# Side-chain replacements in a nanobody directed at a DUF465 domain-containing protein

The binder, a 124-residue nanobody, covers a mostly helical surface on a DUF465 domain-containing protein from Alphaproteobacteria. Aliphatic side chains lie there among acidic, basic and uncharged polar ones.

Target sequence: MVAYDEGAEDFYYGGYAMSLEEMIDELKTKHQALEAAIDEQIHRPHPDDIEIASLKKQKLRIKDEIATITNQ

Starting binder sequence: QVQLVESGGGLVQAGGSLTLSCVASGRTSSIKSMGWFRQAPGKEREFVAAIGLLLGDTNYADSVKGRFTISRDDAKNTVYLQMNSLKPEETAVYYCAASPSYSIERLATSPDYWGQGTQVTVSS

The predicted pose of the binder on its target:
Amino acid sequence: MVAYDEGAEDFYYGGYAMSLEEMIDELKTKHQALEAAIDEQIHRPHPDDIEIASLKKQKLRIKDEIATITNQ
Amino acid sequence: QVQLVESGGGLVQAGGSLTLSCVASGRTSSIKSMGWFRQAPGKEREFVAAIGLLLGDTNYADSVKGRFTISRDDAKNTVYLQMNSLKPEETAVYYCAASPSYSIERLATSPDYWGQGTQVTVSS
Repeated sequence: MVAYDEGAEDFYYGGYAMSLEEMIDELKTKHQALEAAIDEQIHRPHPDDIEIASLKKQKLRIKDEIATITNQ
Repeated sequence: QVQLVESGGGLVQAGGSLTLSCVASGRTSSIKSMGWFRQAPGKEREFVAAIGLLLGDTNYADSVKGRFTISRDDAKNTVYLQMNSLKPEETAVYYCAASPSYSIERLATSPDYWGQGTQVTVSS
């Protein structure tokens, strides 16, 4: 029972270390923020197509990054 | 309600390096992108670099690509512009800019907030 806390998921030591699971969770949180921003735009009387396109591009980049990290 | 304060400007020799900083304060949670512009004497203000604060995506003016790097420190609400291989024609007042838009392309054309500017002088 040696692999759980000491280094199985944390590769770095100090004030800036992140596990792989924490990295994925952070990316998922950003993905959710982008979805909420897109929904807010779409429900406006005059949605901003340029802003929506930027949000969708950022959302796709996060999806691709998660897939790369998880080999999907 | 958003204030941008630049620092790090000064005199540098051609070929030298300089790092500018921009600290955002006030209602900074509404800011989604930040960037740098510059204005040389007798010229219009021009875009230099932008960074999206969510993903760290960047865009650069063609004239600075490969020599300048924009970066951020989210914990300090600060963006940086590392300028390498500086040329005399890059002498200008450099301005920090910010926008509530997630689009760094919109920041490049119409930012909402501006700093006071910091002078960069590149001597030959």

Numbering is sequential along each chain and follows no antibody scheme. All structures and effects on binding are computed, and none has been measured. Each trial modifies the parent, the best design up to that point.

## Trial 1: Leu54Gly and Ser103Ala

Binder Leu54, in CDR2, rests against target Lys30 and Leu34 and forms a backbone hydrogen bond with Lys30. Binder Ser103, in CDR3, grazes target Ile50, Glu51 and Ser54. Due to Leu54Gly and Ser103Ala, the predicted interaction is undermined. The variant cannot be placed reliably on the target. Glycine may cost packing and loosen the loop, although the two replacements are not tested apart.

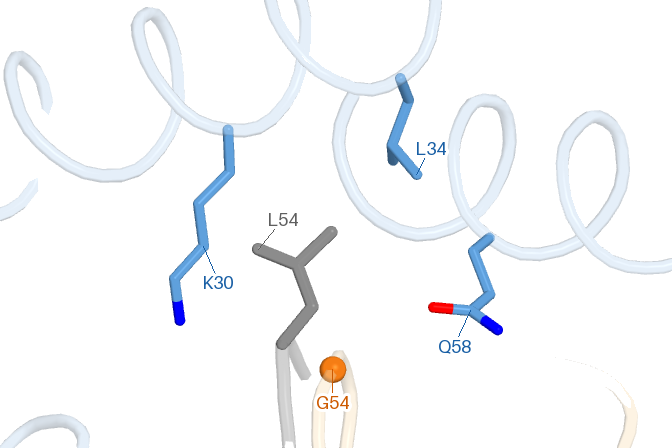
Leu54Gly near target Lys30, Leu34 and Gln58, with the old side chain in gray, the new residue in orange and the target in blue. Only one of the repeated predictions is pictured each time, with dashes for its possible hydrogen bonds; the discussion ignores those that don't recur across predictions.

## Trial 2: Ser101Lys and Glu105Gln

In CDR3, binder Ser101 hydrogen-bonds to target Glu51, and binder Glu105 brushes target Lys57. With Ser101Lys and Glu105Gln in place, the binder is predicted to roughly match the parent, which is retained. Lys101 makes only marginal contact with target Glu51, as does Gln105 with target Ile50. A new backbone hydrogen bond from binder Ser103 to Glu51 may offset the lost one.

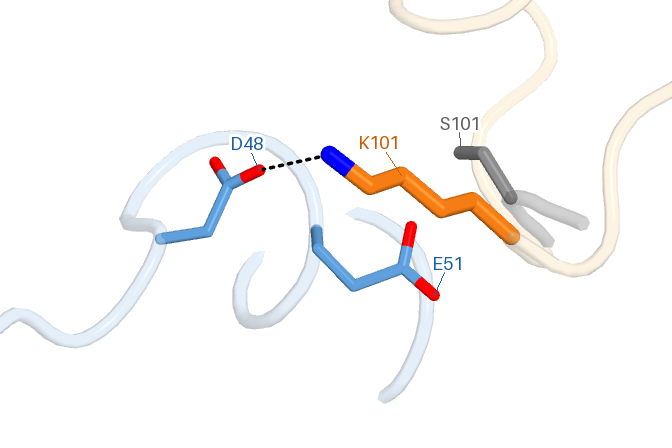
Ser101Lys beside target Asp48 and Glu51.

## Trial 3: Leu54Asn and Tyr102Phe

Binder Tyr102, in CDR3, lies against target Leu34, Ala37 and Leu55, with backbone hydrogen bonds to target Glu51 and Gln58. Binder Leu54 shares the Leu34 contact. The change to Asn54 and Phe102 loosens the modelled hold on the target. No dependable pose emerges. Either a polar amide beside the nonpolar patch or loss of the tyrosine hydroxyl could be responsible.

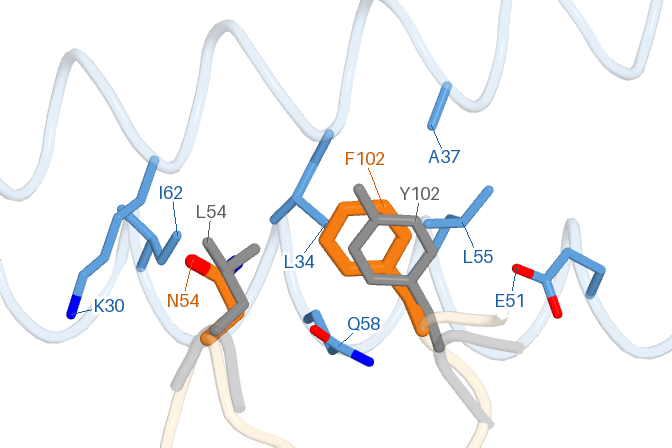
Leu54Asn and Tyr102Phe among target residues including Lys30, Leu34, Ala37 and Leu55.

## Trial 4: Asp57Asn and Tyr102Gln

Binder Asp57, in CDR2, just reaches target Gln58 and Arg61, while binder Tyr102 covers the nonpolar patch. As a result of Asp57Asn and Tyr102Gln, predicted affinity falls. The new contacts are uncertain. Glutamine is probably a poor substitute for an aromatic ring here, though removing the negative charge near Arg61 may contribute.

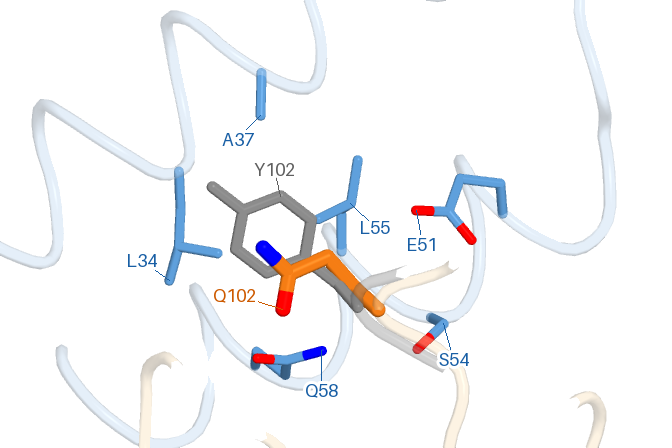
Tyr102Gln facing target Leu34, Ala37, Glu51 and Leu55.

## Trial 5: Tyr102Lys

Lysine alone replaces the binder ring that contacts target Leu34, Ala37 and Leu55. The computed verdict on Tyr102Lys is reduced binding. The variant has no well-defined pose, but the loss can be assigned to this position. A flexible, charged chain presumably fits these hydrocarbon side chains less well than a broad ring does.

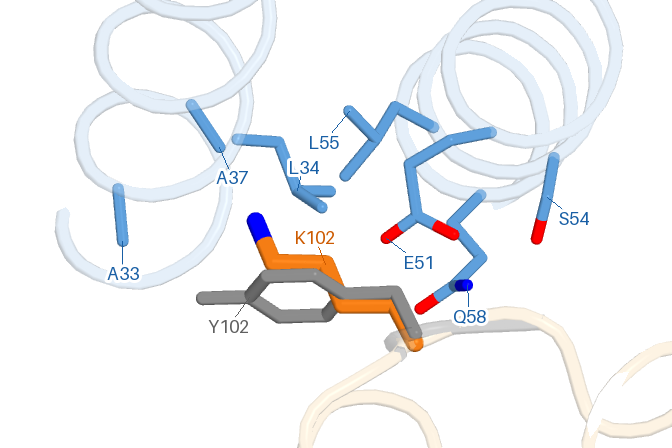
Tyr102Lys laid onto the parent's pose, near target Leu34, Ala37 and Leu55.

## Trial 6: Ser101Asn and Arg106Tyr

Binder Arg106, in CDR3, forms a salt bridge with target Asp48 and leans on target Ile50, while binder Ser101 bonds to target Glu51. In the Ser101Asn and Arg106Tyr variant, the predicted hold is weaker. Its placement is unresolved. Losing a positive charge beside two acidic residues is a plausible cause, but the asparagine may also matter.

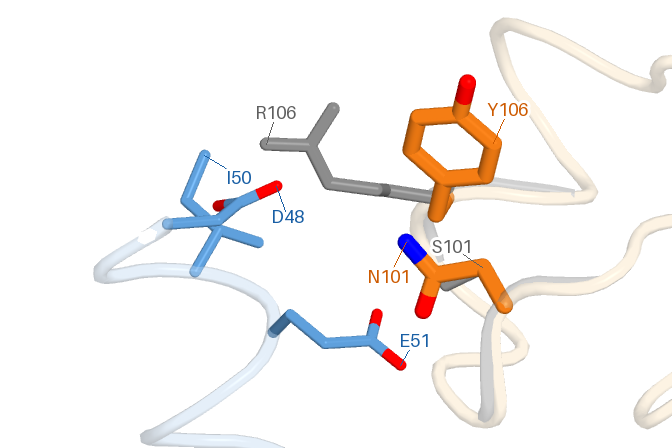
Ser101Asn and Arg106Tyr laid onto the parent's pose, with target Asp48, Ile50 and Glu51.

## Trial 7: Leu54Tyr and Tyr102Leu

Binder Leu54 and Tyr102, which both touch target Leu34, exchange side chains. Due to Leu54Tyr and Tyr102Leu, the modelled interaction is weakened. No trustworthy arrangement of the complex results. Composition is unchanged, which suggests that the size and shape of each side chain matter beyond overall hydrophobicity.

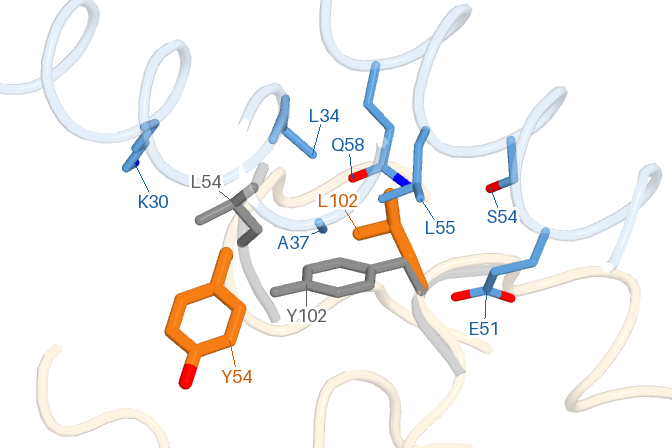
Leu54Tyr and Tyr102Leu laid onto the parent's pose, near target Lys30, Leu34, Ala37 and Leu55.

## Trial 8: Leu55Asp and Ser101Asn

Binder Leu55, in CDR2, sits against target Gln58, Arg61 and Ile62, and binder Ser101 engages target Glu51. With Leu55Asp and Ser101Asn in place, the binder is expected to underperform the parent. Its contacts cannot be assigned with confidence. Stripping water from a carboxylate beside Ile62 may cost more than pairing with Arg61 could return, although the aspartate is not tested alone.

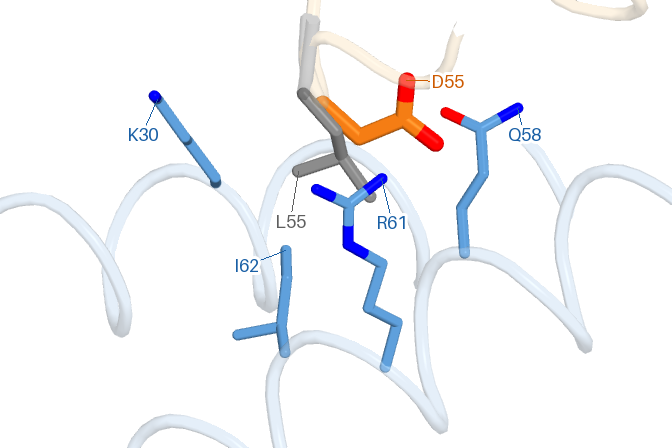
Leu55Asp laid onto the parent's pose, with target Lys30, Gln58, Arg61 and Ile62.

## Trial 9: Leu54Tyr and Ser101Asn

Binder Leu54 contacts target Lys30 and Leu34, and binder Ser101 bonds to target Glu51. The change to Tyr54 and Asn101 leaves the predicted hold looser. The pose is again uncertain. Tyrosine may be too bulky here, or asparagine poorly oriented for bonding. Both appear only in unfavorable pairs, so their effects cannot be separated.

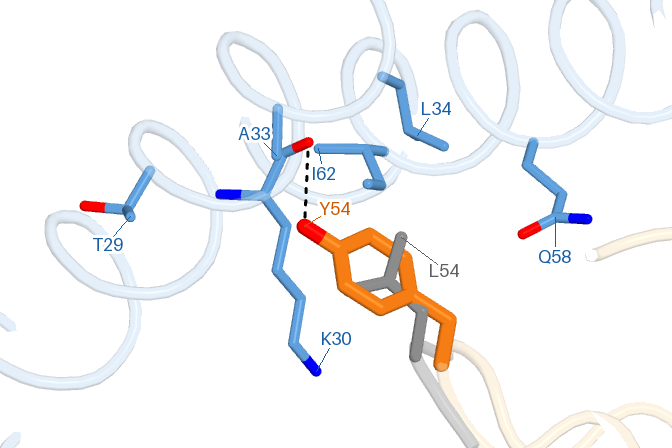
Leu54Tyr near target Lys30, Ala33 and Leu34.

## Trial 10: Ser103Tyr

The parent is still the starting design, whose Ser103 lightly touches target Ile50, Glu51 and Ser54. As a result of Ser103Tyr, predicted affinity is neither appreciably gained nor lost, and serine stays. The ring settles against target Ile50 and Ser54, so there appears to be room for it but little reward for the added contact.

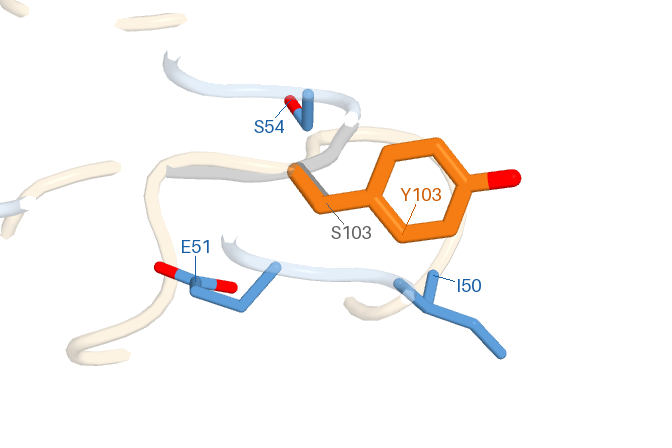
Ser103Tyr beside target Ile50, Glu51 and Ser54.

## Trial 11: Leu55Ile and Asp57Glu

Binder Leu55 rests on target Gln58, Arg61 and Ile62, while binder Asp57 only skims Gln58 and Arg61. The computed verdict on Leu55Ile and Asp57Glu is greatly improved binding, and this variant becomes the parent.

Ile55 keeps the leucine's partners and adds target Lys30. Glu57 lies against target Gln58 and hydrogen-bonds to it, and binder Tyr102 gains packing with target Glu51. Isoleucine's branching may suit the helical surface, while glutamate's extra methylene probably brings its carboxylate within bonding range. The gain belongs to the pair.

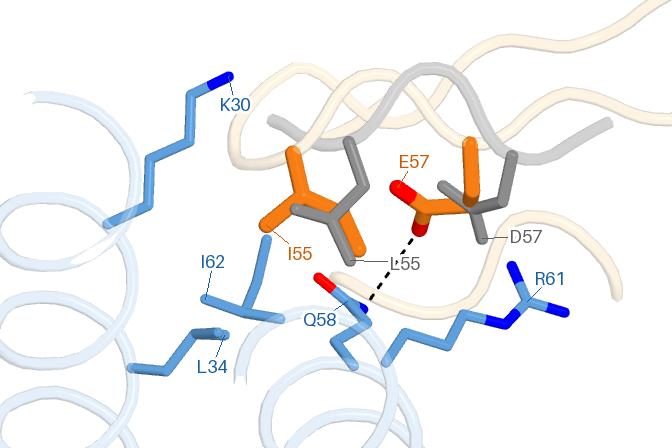
Leu55Ile and Asp57Glu with target Lys30, Leu34, Gln58, Arg61 and Ile62.

## Trial 12: Ile55Leu and Ile104Leu

Binder Ile55 touches target Lys30, Gln58, Arg61 and Ile62, whereas binder Ile104, in CDR3, has no persistent target partner. In the Ile55Leu and Ile104Leu variant, the modelled hold is weaker.

The restored leucine keeps only Gln58 and Ile62. Binder Glu57 loses its packing with Gln58, and binder Arg106 loses a salt bridge that the parent makes with target Glu51. Contacts regained between binder Leu54 and target Lys30, and between binder Tyr102 and target Leu34, apparently do not compensate. This suggests a preference for Ile55, though Ile104Leu could act indirectly.

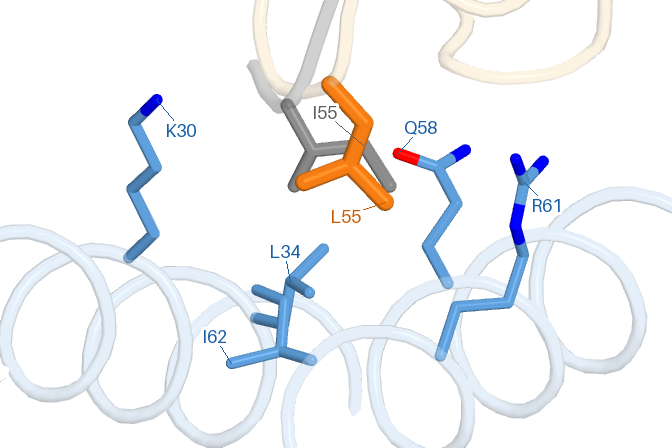
Ile55Leu near target Lys30, Gln58, Arg61 and Ile62.

## Trial 13: Ser103His

In this parent, binder Ser103 grazes target Glu51 and Ser54. Due to Ser103His, the predicted interaction is undermined. Histidine meets target Ile50 and Ser54, as tyrosine does without penalty in the earlier parent, so the contacts do not explain the loss.

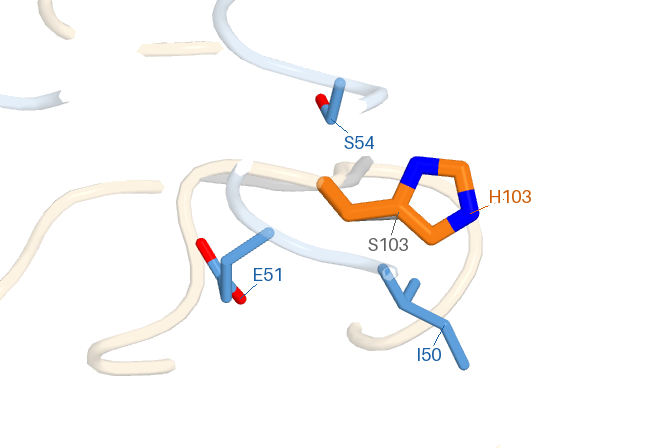
Ser103His beside target Ile50, Glu51 and Ser54.

## Trial 14: Ser101Tyr

Binder Ser101 still hydrogen-bonds to target Glu51. With Ser101Tyr in place, the binder is predicted to outperform the parent, and the replacement is carried forward.

The tyrosine lies against Glu51, which gains a backbone hydrogen bond from binder Ser103. A close approach of like charges, binder Arg72 and target Lys30, also disappears. These gains seem to outweigh lost packing between binder Ile55 and target Gln58, and between binder Tyr102 and target Ala37. The Lys101 variant gains the same backbone bond without benefit, so the ring's packing may be the difference.

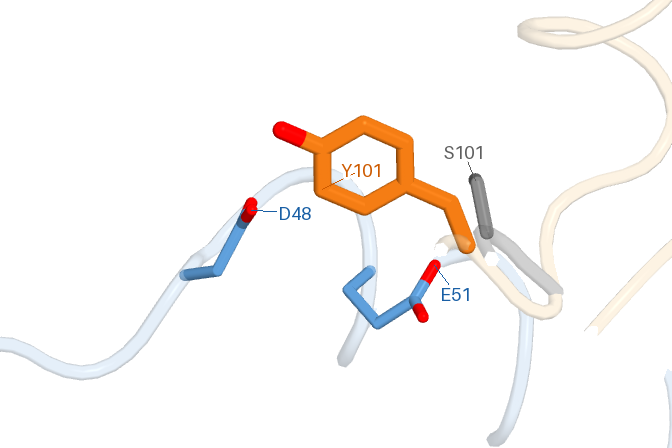
Ser101Tyr beside target Asp48 and Glu51.

## Trial 15: Tyr102Glu

Binder Tyr102 now rests against target Glu51 and Leu55, with a backbone hydrogen bond to Glu51. The change to glutamate loosens the computed hold. The backbone bond and the contact with target Leu55 survive, but packing with Glu51 is lost, and binder Lys32 approaches the similarly charged target Arg44. Trading the ring for a carboxylate beside an acidic residue probably both reduces packing and adds repulsion.

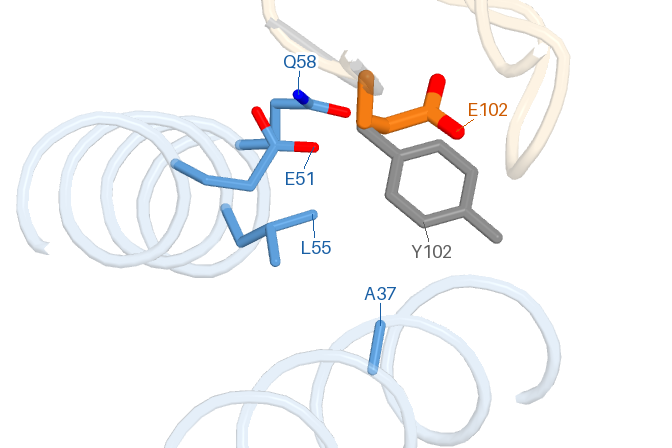
Tyr102Glu with target Ala37, Glu51, Leu55 and Gln58.

## Trial 16: Ser33Thr and Ala108Lys

Neither binder Ser33, in CDR1, nor binder Ala108, in CDR3, touches the target consistently. As a result of Ser33Thr and Ala108Lys, predicted affinity is gained, and both are kept. The new residues also lack lasting target contacts, but binder Tyr102 again reaches target Ala37. An effect on loop conformation is possible, although the contacts establish no cause.

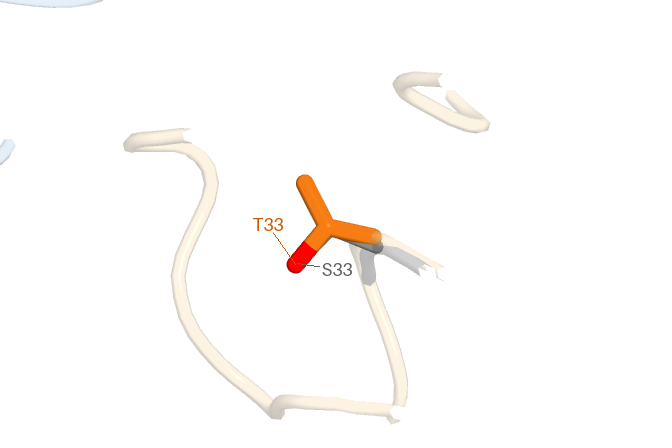
Ser33Thr, with no target residue close enough to be drawn.

## The final design and what the target favors

The best design carries Ser33Thr, Leu55Ile, Asp57Glu, Ser101Tyr and Ala108Lys. It is predicted to bind far better than the starting design, with a confidently modelled interface.

Final binder sequence: QVQLVESGGGLVQAGGSLTLSCVASGRTSSIKTMGWFRQAPGKEREFVAAIGLLIGETNYADSVKGRFTISRDDAKNTVYLQMNSLKPEETAVYYCAASPYYSIERLKTSPDYWGQGTQVTVSS

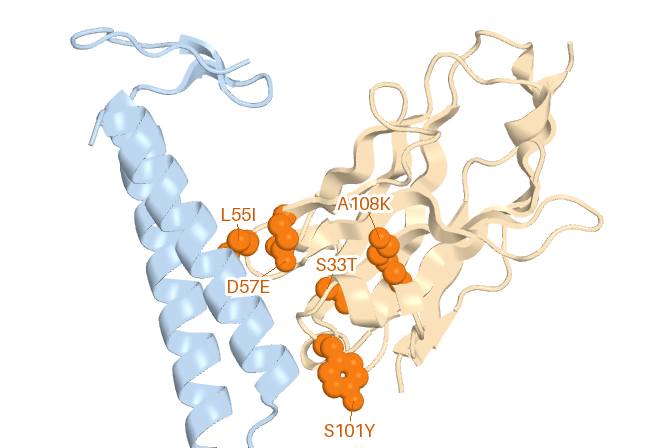
The whole final complex, with the target in pale blue, the binder in pale orange and side chains that differ from the start as orange spheres.

In CDR2, the predictions favor aliphatic side chains beside a long polar one. Binder Leu54 covers target Ala33 and Leu34. Binder Ile55 contacts target Lys30, Leu34, Gln58 and Ile62, with a backbone hydrogen bond to Lys30, and binder Glu57 bonds to target Gln58.

In CDR3, they favor two tyrosines and a positive charge. Binder Tyr101 lies against target Glu51, and binder Tyr102 spans target Ala37, Glu51 and Leu55. Binder Arg106 forms salt bridges with target Asp48 and Glu51 while resting on target Ile50. A small serine suffices at binder position 103 and, like Tyr102, makes a backbone hydrogen bond with Glu51.

The predictions disfavor lysine or glutamate at binder position 102 and histidine at 103. Paired replacements argue, less directly, against other substitutes for Tyr102, against Asp55 or Asn101, and against giving up binder Leu54 or Arg106.